Researcher: The target is a bacterial type II secretion system protein GspE N-terminal domain-containing protein: MAIEEYEKRFGAIAVEQGYISLEQLLEAMKVQVTEDIEQKKHRPIGQILFELGYMSDSQIEEVLDLVVPKNG

The starting antibody Fv, numbered sequentially along each chain: VH: QVQLVQSGAEVKKPGASVKVSCKVSGYTFRRLIIHWVRQAPGKGLEWMGGFRVRRGDPIYAQKFQGRVTMTEDTSTDTAYMELSSLRSEDTAVYYCATADAFFLDFGRLEPWGRGTLVTVSS VL: QSALTQPPSASGSPGQSVTISCTGTSSNVLDDYGVSWYQQHPGKAPKLMIYEASNRPSGVPDRFSGSKSGNTASLTVSGLQAEDEADYYCSSFLDNPIGYVFGTGTKVTVL

Predicted starting complex, target first:
Amino acid sequence: MAIEEYEKRFGAIAVEQGYISLEQLLEAMKVQVTEDIEQKKHRPIGQILFELGYMSDSQIEEVLDLVVPKNG
Amino acid sequence: QVQLVQSGAEVKKPGASVKVSCKVSGYTFRRLIIHWVRQAPGKGLEWMGGFRVRRGDPIYAQKFQGRVTMTEDTSTDTAYMELSSLRSEDTAVYYCATADAFFLDFGRLEPWGRGTLVTVSS
Amino acid sequence: QSALTQPPSASGSPGQSVTISCTGTSSNVLDDYGVSWYQQHPGKAPKLMIYEASNRPSGVPDRFSGSKSGNTASLTVSGLQAEDEADYYCSSFLDNPIGYVFGTGTKVTVL
Repeated sequence: MAIEEYEKRFGAIAVEQGYISLEQLLEAMKVQVTEDIEQKKHRPIGQILFELGYMSDSQIEEVLDLVVPKNG
Repeated sequence: QVQLVQSGAEVKKPGASVKVSCKVSGYTFRRLIIHWVRQAPGKGLEWMGGFRVRRGDPIYAQKFQGRVTMTEDTSTDTAYMELSSLRSEDTAVYYCATADAFFLDFGRLEPWGRGTLVTVSS
Repeated sequence: QSALTQPPSASGSPGQSVTISCTGTSSNVLDDYGVSWYQQHPGKAPKLMIYEASNRPSGVPDRFSGSKSGNTASLTVSGLQAEDEADYYCSSFLDNPIGYVFGTGTKVTVL
């Protein structure tokens, strides 16, 4: 799975869980795309949401538990 | 700064088990994936498995399935790898290495422990 | 999982460039996100030199560069120095099932 697919799942689940609004997700995505284009670098969406103050450590960890497939 | 301190060298007989430890400091232990990688003398690197600390749910390389167990102790921020039914071809240096699950950095392994030599001989 | 294929050795004189290939298999097809390169001096642990096929971690000199075309990744060491003499391994993150695989390793000799 490409990192883009993990990031899409991360964003969708974070909204579904009520940790962020769709508007907050779109703001973080705009930051990410702007950095990709202007600075030729890529920060993961979860990192941007954390640094913007929209998600806590524990909220990120809970969403990551749902994004990363279990091996069972 | 993340630091990994591994347990000392061990000598084992065939059929025994070995348990190698990897103590983590300088970062939030529960954010990490602990990878275990071994290297036989004169040979290349071989991935054994990965352990997401928060989940406590390891993924083992197929070759080691059934012989390897990866665990942790969150009170001491220490990861463990136990390999059973040892054979002479298990003689190797065993490394722990970390990836940062918190930021989806699954395949970027840094830092690495200094390695633990396990010698299996009769 | 089969190891990724690397040449067993490569060499160059000081100041020259060396390029090392890393070829995936049909079951371990490379993509940019999953490819990393590690340098290992004798008796030492591996050190991350390149991640995501072409990115350098902080502290790695810019004479180390990575690229990927199709199912083959490449590491180039330009301006060879004596300390570049080491073993080099590529690696790939796997996502179905989740796992990790190393290349066979390349010994670089500085002549």

Modeller: All structures and binding effects here are computed, and none is measured.

Researcher: Take VH Arg52Glu in CDR-H2, with VH Ala101Ile and Leu104Val in CDR-H3. The starting design has no reliable pose, so their original contacts are unknown. Is this expected to enhance or reduce affinity?

Modeller: Expected to reduce it. The pose stays uncertain, so no contact explains why. The start remains the running best.

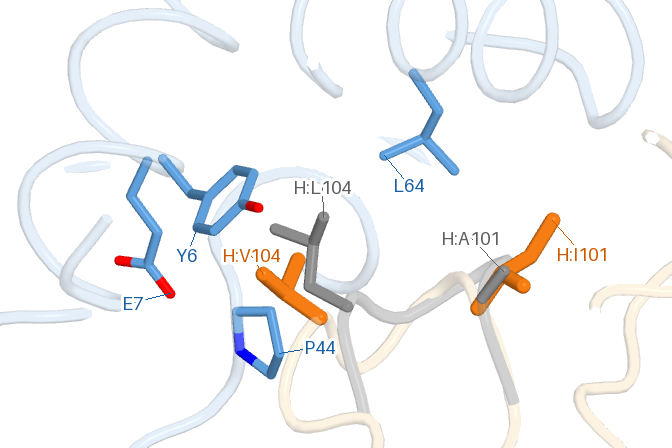
VH Leu104Val and Ala101Ile near target Tyr6, Glu7, Pro44 and Leu64, with old side chains gray, new ones orange and target residues blue. Throughout, dashed lines are the polar contacts of just the one model drawn; the text goes by what most predictions agree on, which may be fewer bonds.

Researcher: Does VL Tyr33Asn, replacing a CDR-L1 ring with unknown contacts, outperform the running best?

Modeller: No, they are predicted to perform alike, and it is not kept. The small amide only grazes target Ile3 and Glu4.

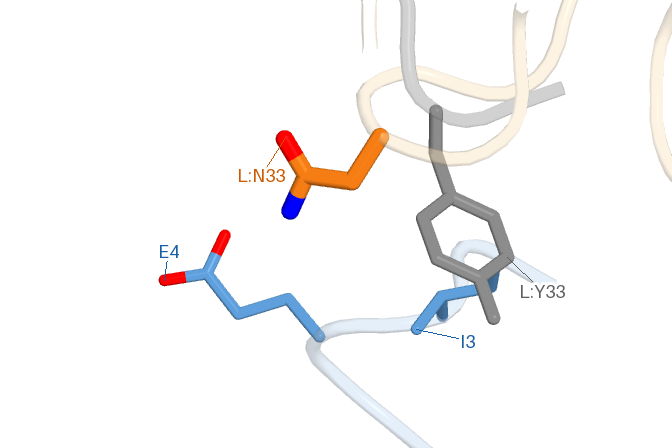
VL Tyr33Asn beside target Ile3 and Glu4.

Researcher: Should I expect VH Arg55Phe, Asp57His and Leu104Phe, also without established partners, to leave binding intact or change it?

Modeller: Change it, for the worse, in the prediction. Rings replace two CDR-H2 charges and a leucine, but no dependable pose shows which matters.

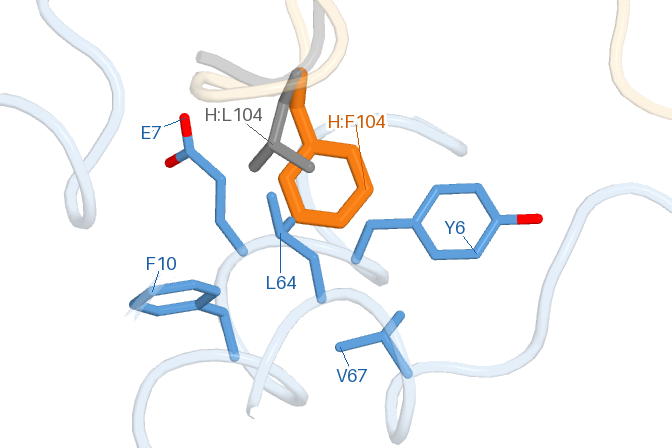
VH Leu104Phe with target Tyr6, Glu7, Phe10, Leu64 and Val67.

Researcher: Does VH Phe103Gly, at an equally unplaced CDR-H3 residue, bind more tightly?

Modeller: No, predicted binding is weaker. Glycine removes a hydrophobic ring and loosens the backbone. Either could cost affinity, but the pose is unresolved.

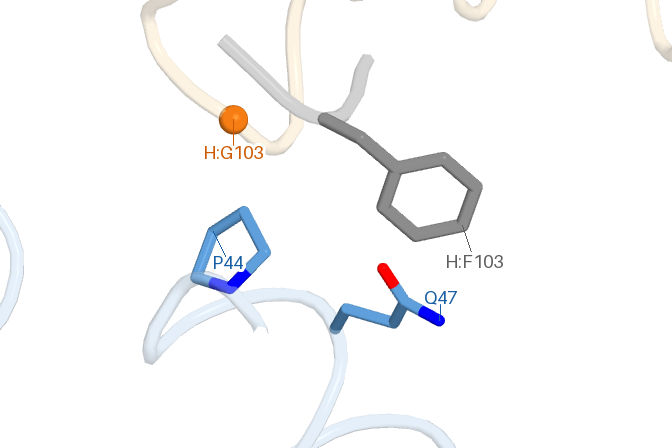
VH Phe103Gly near target Pro44 and Gln47.

Researcher: Are VH Arg31Ile in CDR-H1 and VL Phe93Pro and Asp95Tyr in CDR-L3, all with unknown contacts, expected to enhance or reduce affinity?

Modeller: Expected to reduce it. Docking stays uncertain, and the three effects cannot be separated.

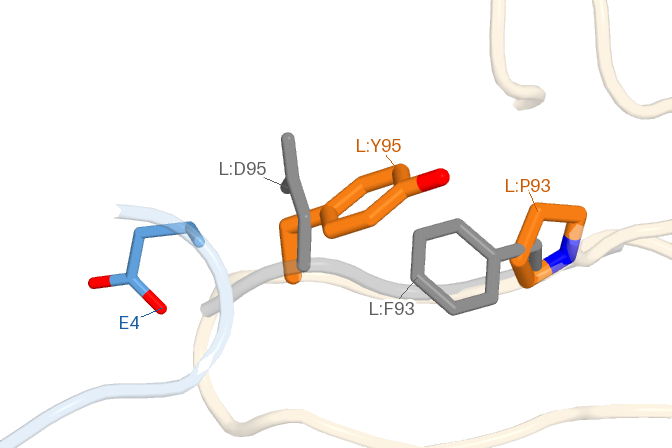
VL Asp95Tyr and Phe93Pro with target Glu4, the old binder laid onto the new pose.

Researcher: VH Arg55 still has no assigned partner. Does Arg55Asp outperform the running best?

Modeller: No, their computed binding is similar, so it is not kept. With neither reliably placed, this charge reversal teaches little.

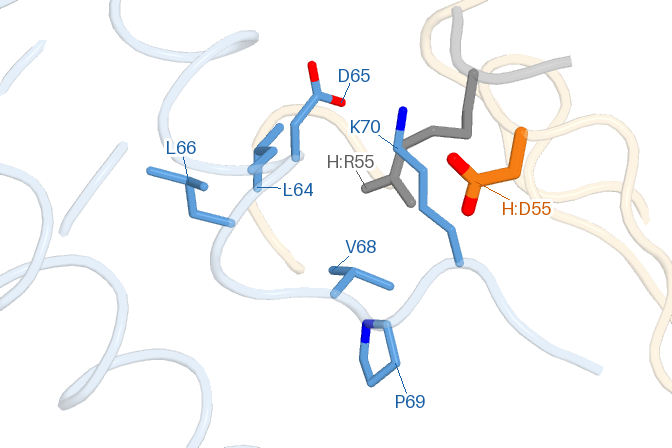
VH Arg55Asp near target Leu64, Asp65, Val68 and Lys70.

Researcher: Should I expect VH Arg52Met, Phe102Ile and Phe103Asn, likewise unplaced, to leave binding intact?

Modeller: Expect a change for the worse. Losing two CDR-H3 rings might be the cause, though there is no trustworthy pose to check.

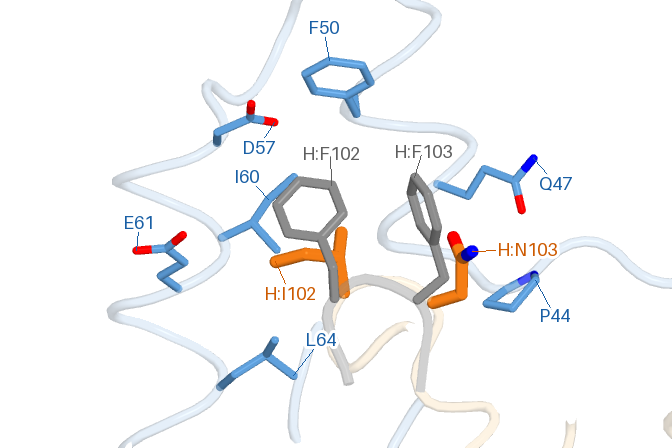
VH Phe102Ile and Phe103Asn near target Pro44, Phe50, Ile60 and Glu61.

Researcher: Does VH Arg52Lys alone, its old contacts still unknown, bind more tightly?

Modeller: No, predicted binding is essentially unchanged. Lysine preserves the positive charge, and the pose remains unsettled.

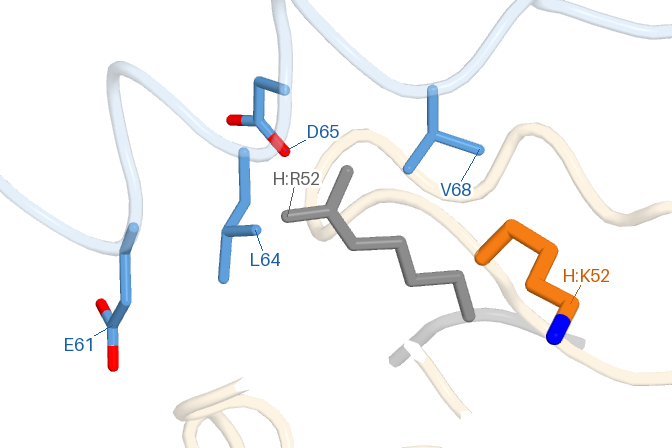
VH Arg52Lys with target Glu61, Leu64, Asp65 and Val68.

Researcher: Is VH Phe103His, again without known contacts, expected to enhance or reduce affinity?

Modeller: Expected to reduce it. No firm pose emerges, but histidine is smaller and more polar, so a ring alone seems insufficient. The start is still the running best.

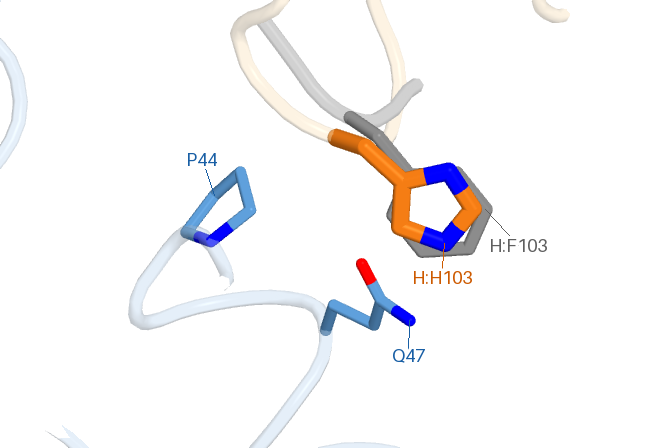
VH Phe103His near target Pro44 and Gln47.

Researcher: Consider VH Arg108Asn in CDR-H3, VL Asn55Gln in CDR-L2 and VL Asn96Gly in CDR-L3, none with defined contacts beforehand. Does this mutant outperform the running best?

Modeller: Yes, it is predicted to, and all three carry forward. A credible pose now appears. VL Gln55 lies against target Lys41, VL Gly96 brushes target Met1 and Tyr6, and VH Asn108 makes no lasting contact. Glutamine's reach or glycine's flexibility may help, but neither is tested alone.

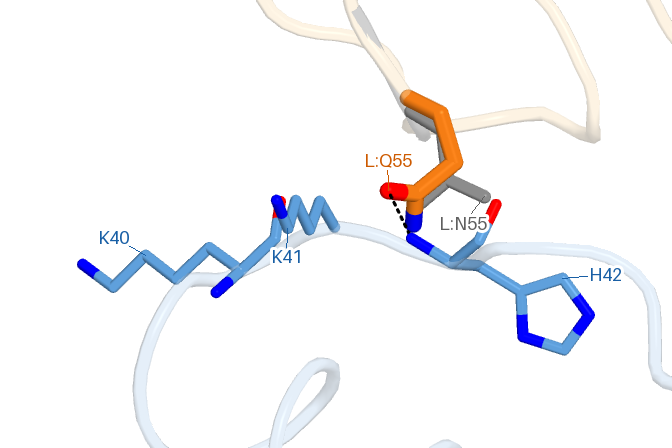
VL Asn55Gln with target Lys40, Lys41 and His42, the old binder laid onto the new pose.

Researcher: Now VH Ala101 skims target Leu64, VH Phe106 rests on target Ile3 and Tyr6, and VL Tyr33 on target Ile3 and Glu4. Should I expect VH Ala101Thr, VH Phe106His and VL Tyr33Phe to leave binding intact?

Modeller: Expect it to worsen. VH Thr101 has no stable partner, VH His106 keeps only Ile3, and VL Phe33 moves to target His42. VH Phe103 gains packing, but VH Arg54 loses its salt bridge to target Glu61 and VH Phe102 leaves target Phe50. The losses presumably outweigh the gains.

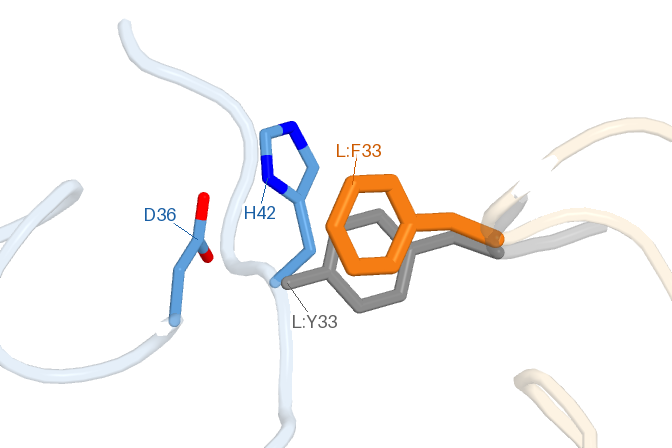
VL Tyr33Phe with target Asp36 and His42, the old binder laid onto the new pose.

Researcher: VH Arg52 contacts target Leu64 and forms a salt bridge with Asp65. VH Phe102 covers target Phe50, Asp57, Ile60 and Glu61, while VL Ile98 in CDR-L3 has no consistent contact. With VH Arg52Trp, VH Phe102Leu and VL Ile98Trp, does the antibody bind more tightly?

Modeller: Yes, modelled binding is tighter, and this becomes the running best. The pose shifts. VH Trp52 packs against target Ile3, Tyr6 and Val68, VH Leu102 retains Ile60 and Glu61, and VL Trp98 just reaches Ile3. VH Arg30 switches its salt bridge from target Glu61 to Asp65, and VH Arg31 settles against target Asp57 and Glu61. Tryptophan's broad face plausibly suits that nonpolar patch, though the credit belongs to the set.

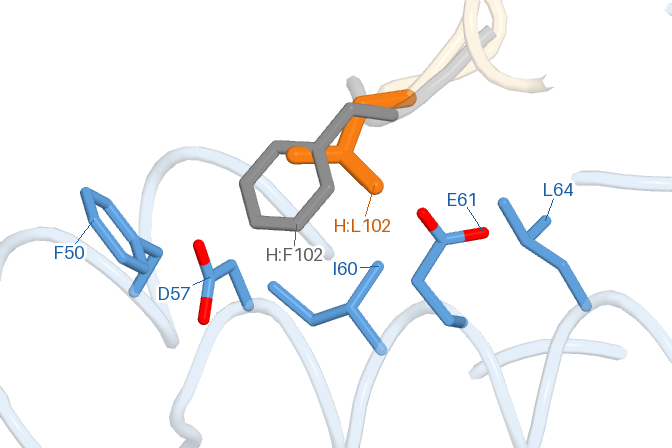
VH Phe102Leu with target Phe50, Asp57, Ile60, Glu61 and Leu64.

Researcher: VH Arg31 now forms salt bridges with target Asp57 and Glu61. Is Arg31His expected to enhance or reduce affinity?

Modeller: Expected to reduce it. Histidine still touches Asp57 and hydrogen-bonds to Glu61, but both bridges go, and neighbouring arginines change partners as the pose moves. A shorter, mostly neutral side chain probably serves this acidic helix less well.

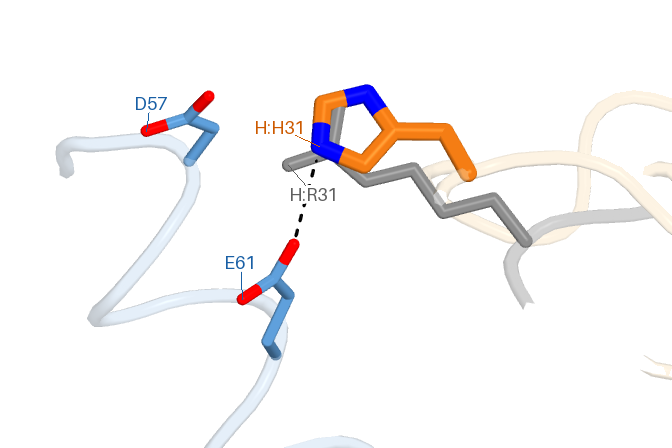
VH Arg31His with target Asp57 and Glu61.

Researcher: VH Thr28 in CDR-H1 grazes target Glu61, and VL Ser54 in CDR-L2 grazes target Lys40. VH Arg54 in CDR-H2 bridges target Glu61 and Asp65 and leans on Leu64. Does VH Thr28Ala with VH Arg54Gln and VL Ser54Ala outperform the running best?

Modeller: No, it is predicted to underperform badly. VH Ala28 loses its contact, VL Ala54 still grazes Lys40, and VH Gln54 scarcely reaches Glu61. The pose shifts, and VH Arg31 loses packing too. Removing the double salt bridge is the likeliest cause, though it is not isolated.

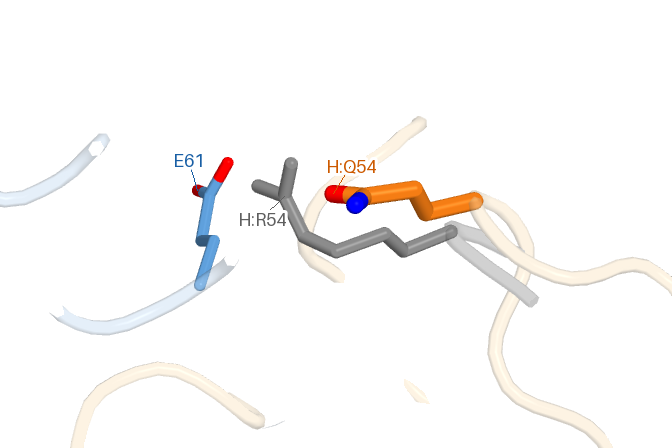
VH Arg54Gln with target Glu61, the old binder laid onto the new pose.

Researcher: VH Phe103 nestles among target Pro44, Gly46, Gln47, Phe50 and Ile60. Should I expect Phe103Leu to leave binding intact?

Modeller: Expect it to become much worse, with no reliable pose left. Leucine is hydrophobic but lacks the flat ring. Together with the glycine and histidine results, this suggests the site wants a large, nonpolar aromatic.

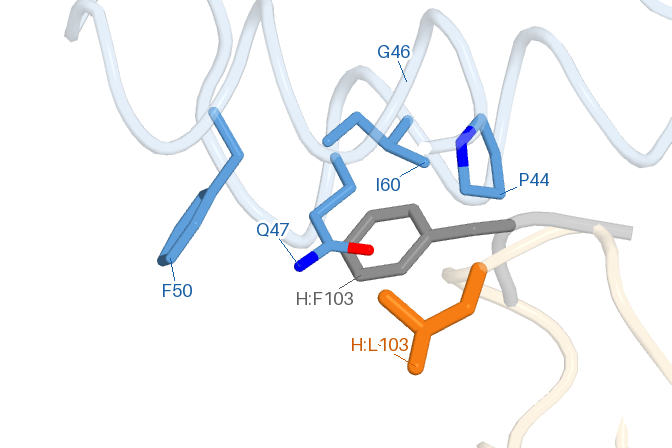
VH Phe103Leu with target Pro44, Gly46, Gln47, Phe50 and Ile60.

Researcher: VH Arg54 holds those two target acids. VH Arg55 hydrogen-bonds to target Tyr6 and contacts Val68 and Asn71, while VH Leu104 sits against target Tyr6, Glu7 and Leu64. With VH Arg54Tyr, Arg55Trp and Leu104Trp, does the antibody bind more tightly?

Modeller: No, predicted binding is far weaker, and the pose becomes unreliable. Lost positive charge and crowding by bulky rings are both plausible causes.

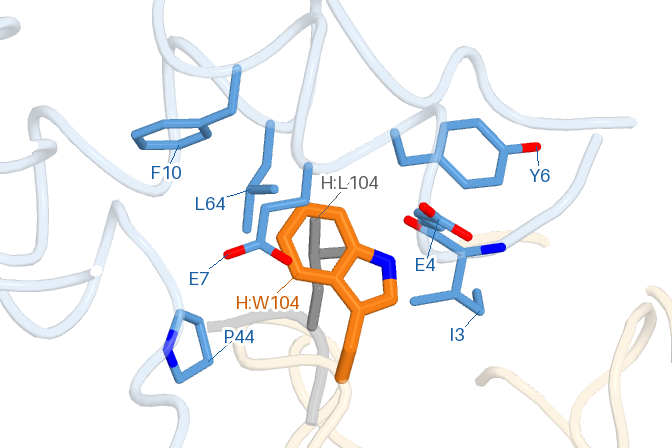
VH Leu104Trp near target Tyr6, Glu7, Phe10 and Leu64, the mutant laid onto the earlier design's pose.

Researcher: VL Phe93 rests on target Ile3. Is Phe93Pro alone expected to enhance or reduce affinity?

Modeller: Expected to enhance it, and it is kept. Proline still contacts Ile3, and the pose adjusts. VH Arg55 gains a salt bridge to target Asp65 and a hydrogen bond to Val68's backbone, while VH Arg30 loses its Asp65 bridge and VH Arg31 leaves target Asp57. A smaller, stiffer residue may reseat the loops. The same change appeared in an earlier, weaker mutant, so its companions or that background may have masked it.

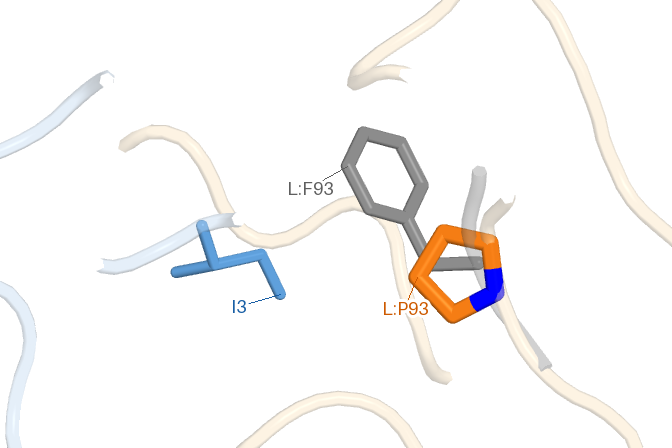
VL Phe93Pro with target Ile3, the old binder laid onto the new pose.

Researcher: Which design is best overall?

Modeller: That one, with a confidently modelled interface and far better predicted binding than the start. It carries VH Arg52Trp, Phe102Leu and Arg108Asn, plus VL Asn55Gln, Phe93Pro, Asn96Gly and Ile98Trp: VH: QVQLVQSGAEVKKPGASVKVSCKVSGYTFRRLIIHWVRQAPGKGLEWMGGFWVRRGDPIYAQKFQGRVTMTEDTSTDTAYMELSSLRSEDTAVYYCATADALFLDFGNLEPWGRGTLVTVSS VL: QSALTQPPSASGSPGQSVTISCTGTSSNVLDDYGVSWYQQHPGKAPKLMIYEASQRPSGVPDRFSGSKSGNTASLTVSGLQAEDEADYYCSSPLDGPWGYVFGTGTKVTVL

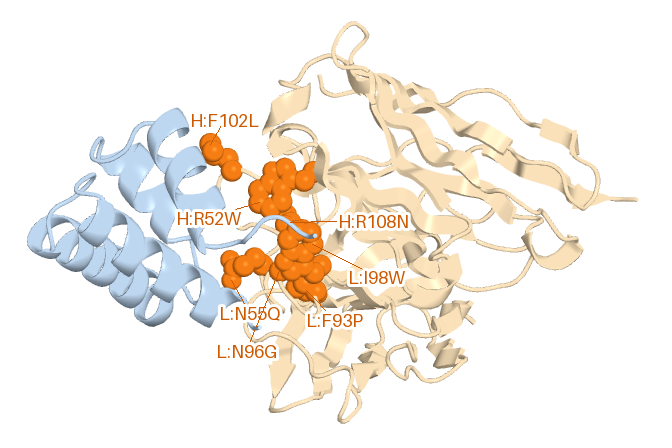
The whole final complex, target pale blue and binder pale orange, with side chains that differ from the start as orange spheres.

Researcher: What does this target want from a binder?

Modeller: The predictions favor a hydrophobic CDR-H3 flanked by positive charge. The best-supported choice is phenylalanine at VH 103, against target Pro44, Phe50 and Ile60. Beside it, VH Leu102 covers target Ile60, and VH Leu104 meets target Tyr6, Phe10 and Leu64. Arginines at VH 30, 54 and 55 pair with target Glu61 and Asp65, while VH Asp57 pairs with target Lys70.

Around that core, VH Trp52 and VL Trp98 cover target Val68, and VL Pro93 and Tyr33 meet target Ile3. VL Asp31, Glu52, Gln55 and Asp95 hydrogen-bond to the target backbone, although these contacts are not tested individually.

The predictions argue against a smaller or more polar residue at VH 103, and against histidine at VH 31. Less directly, since those changes come in groups, they discourage neutralizing VH Arg54 or replacing VH Leu104.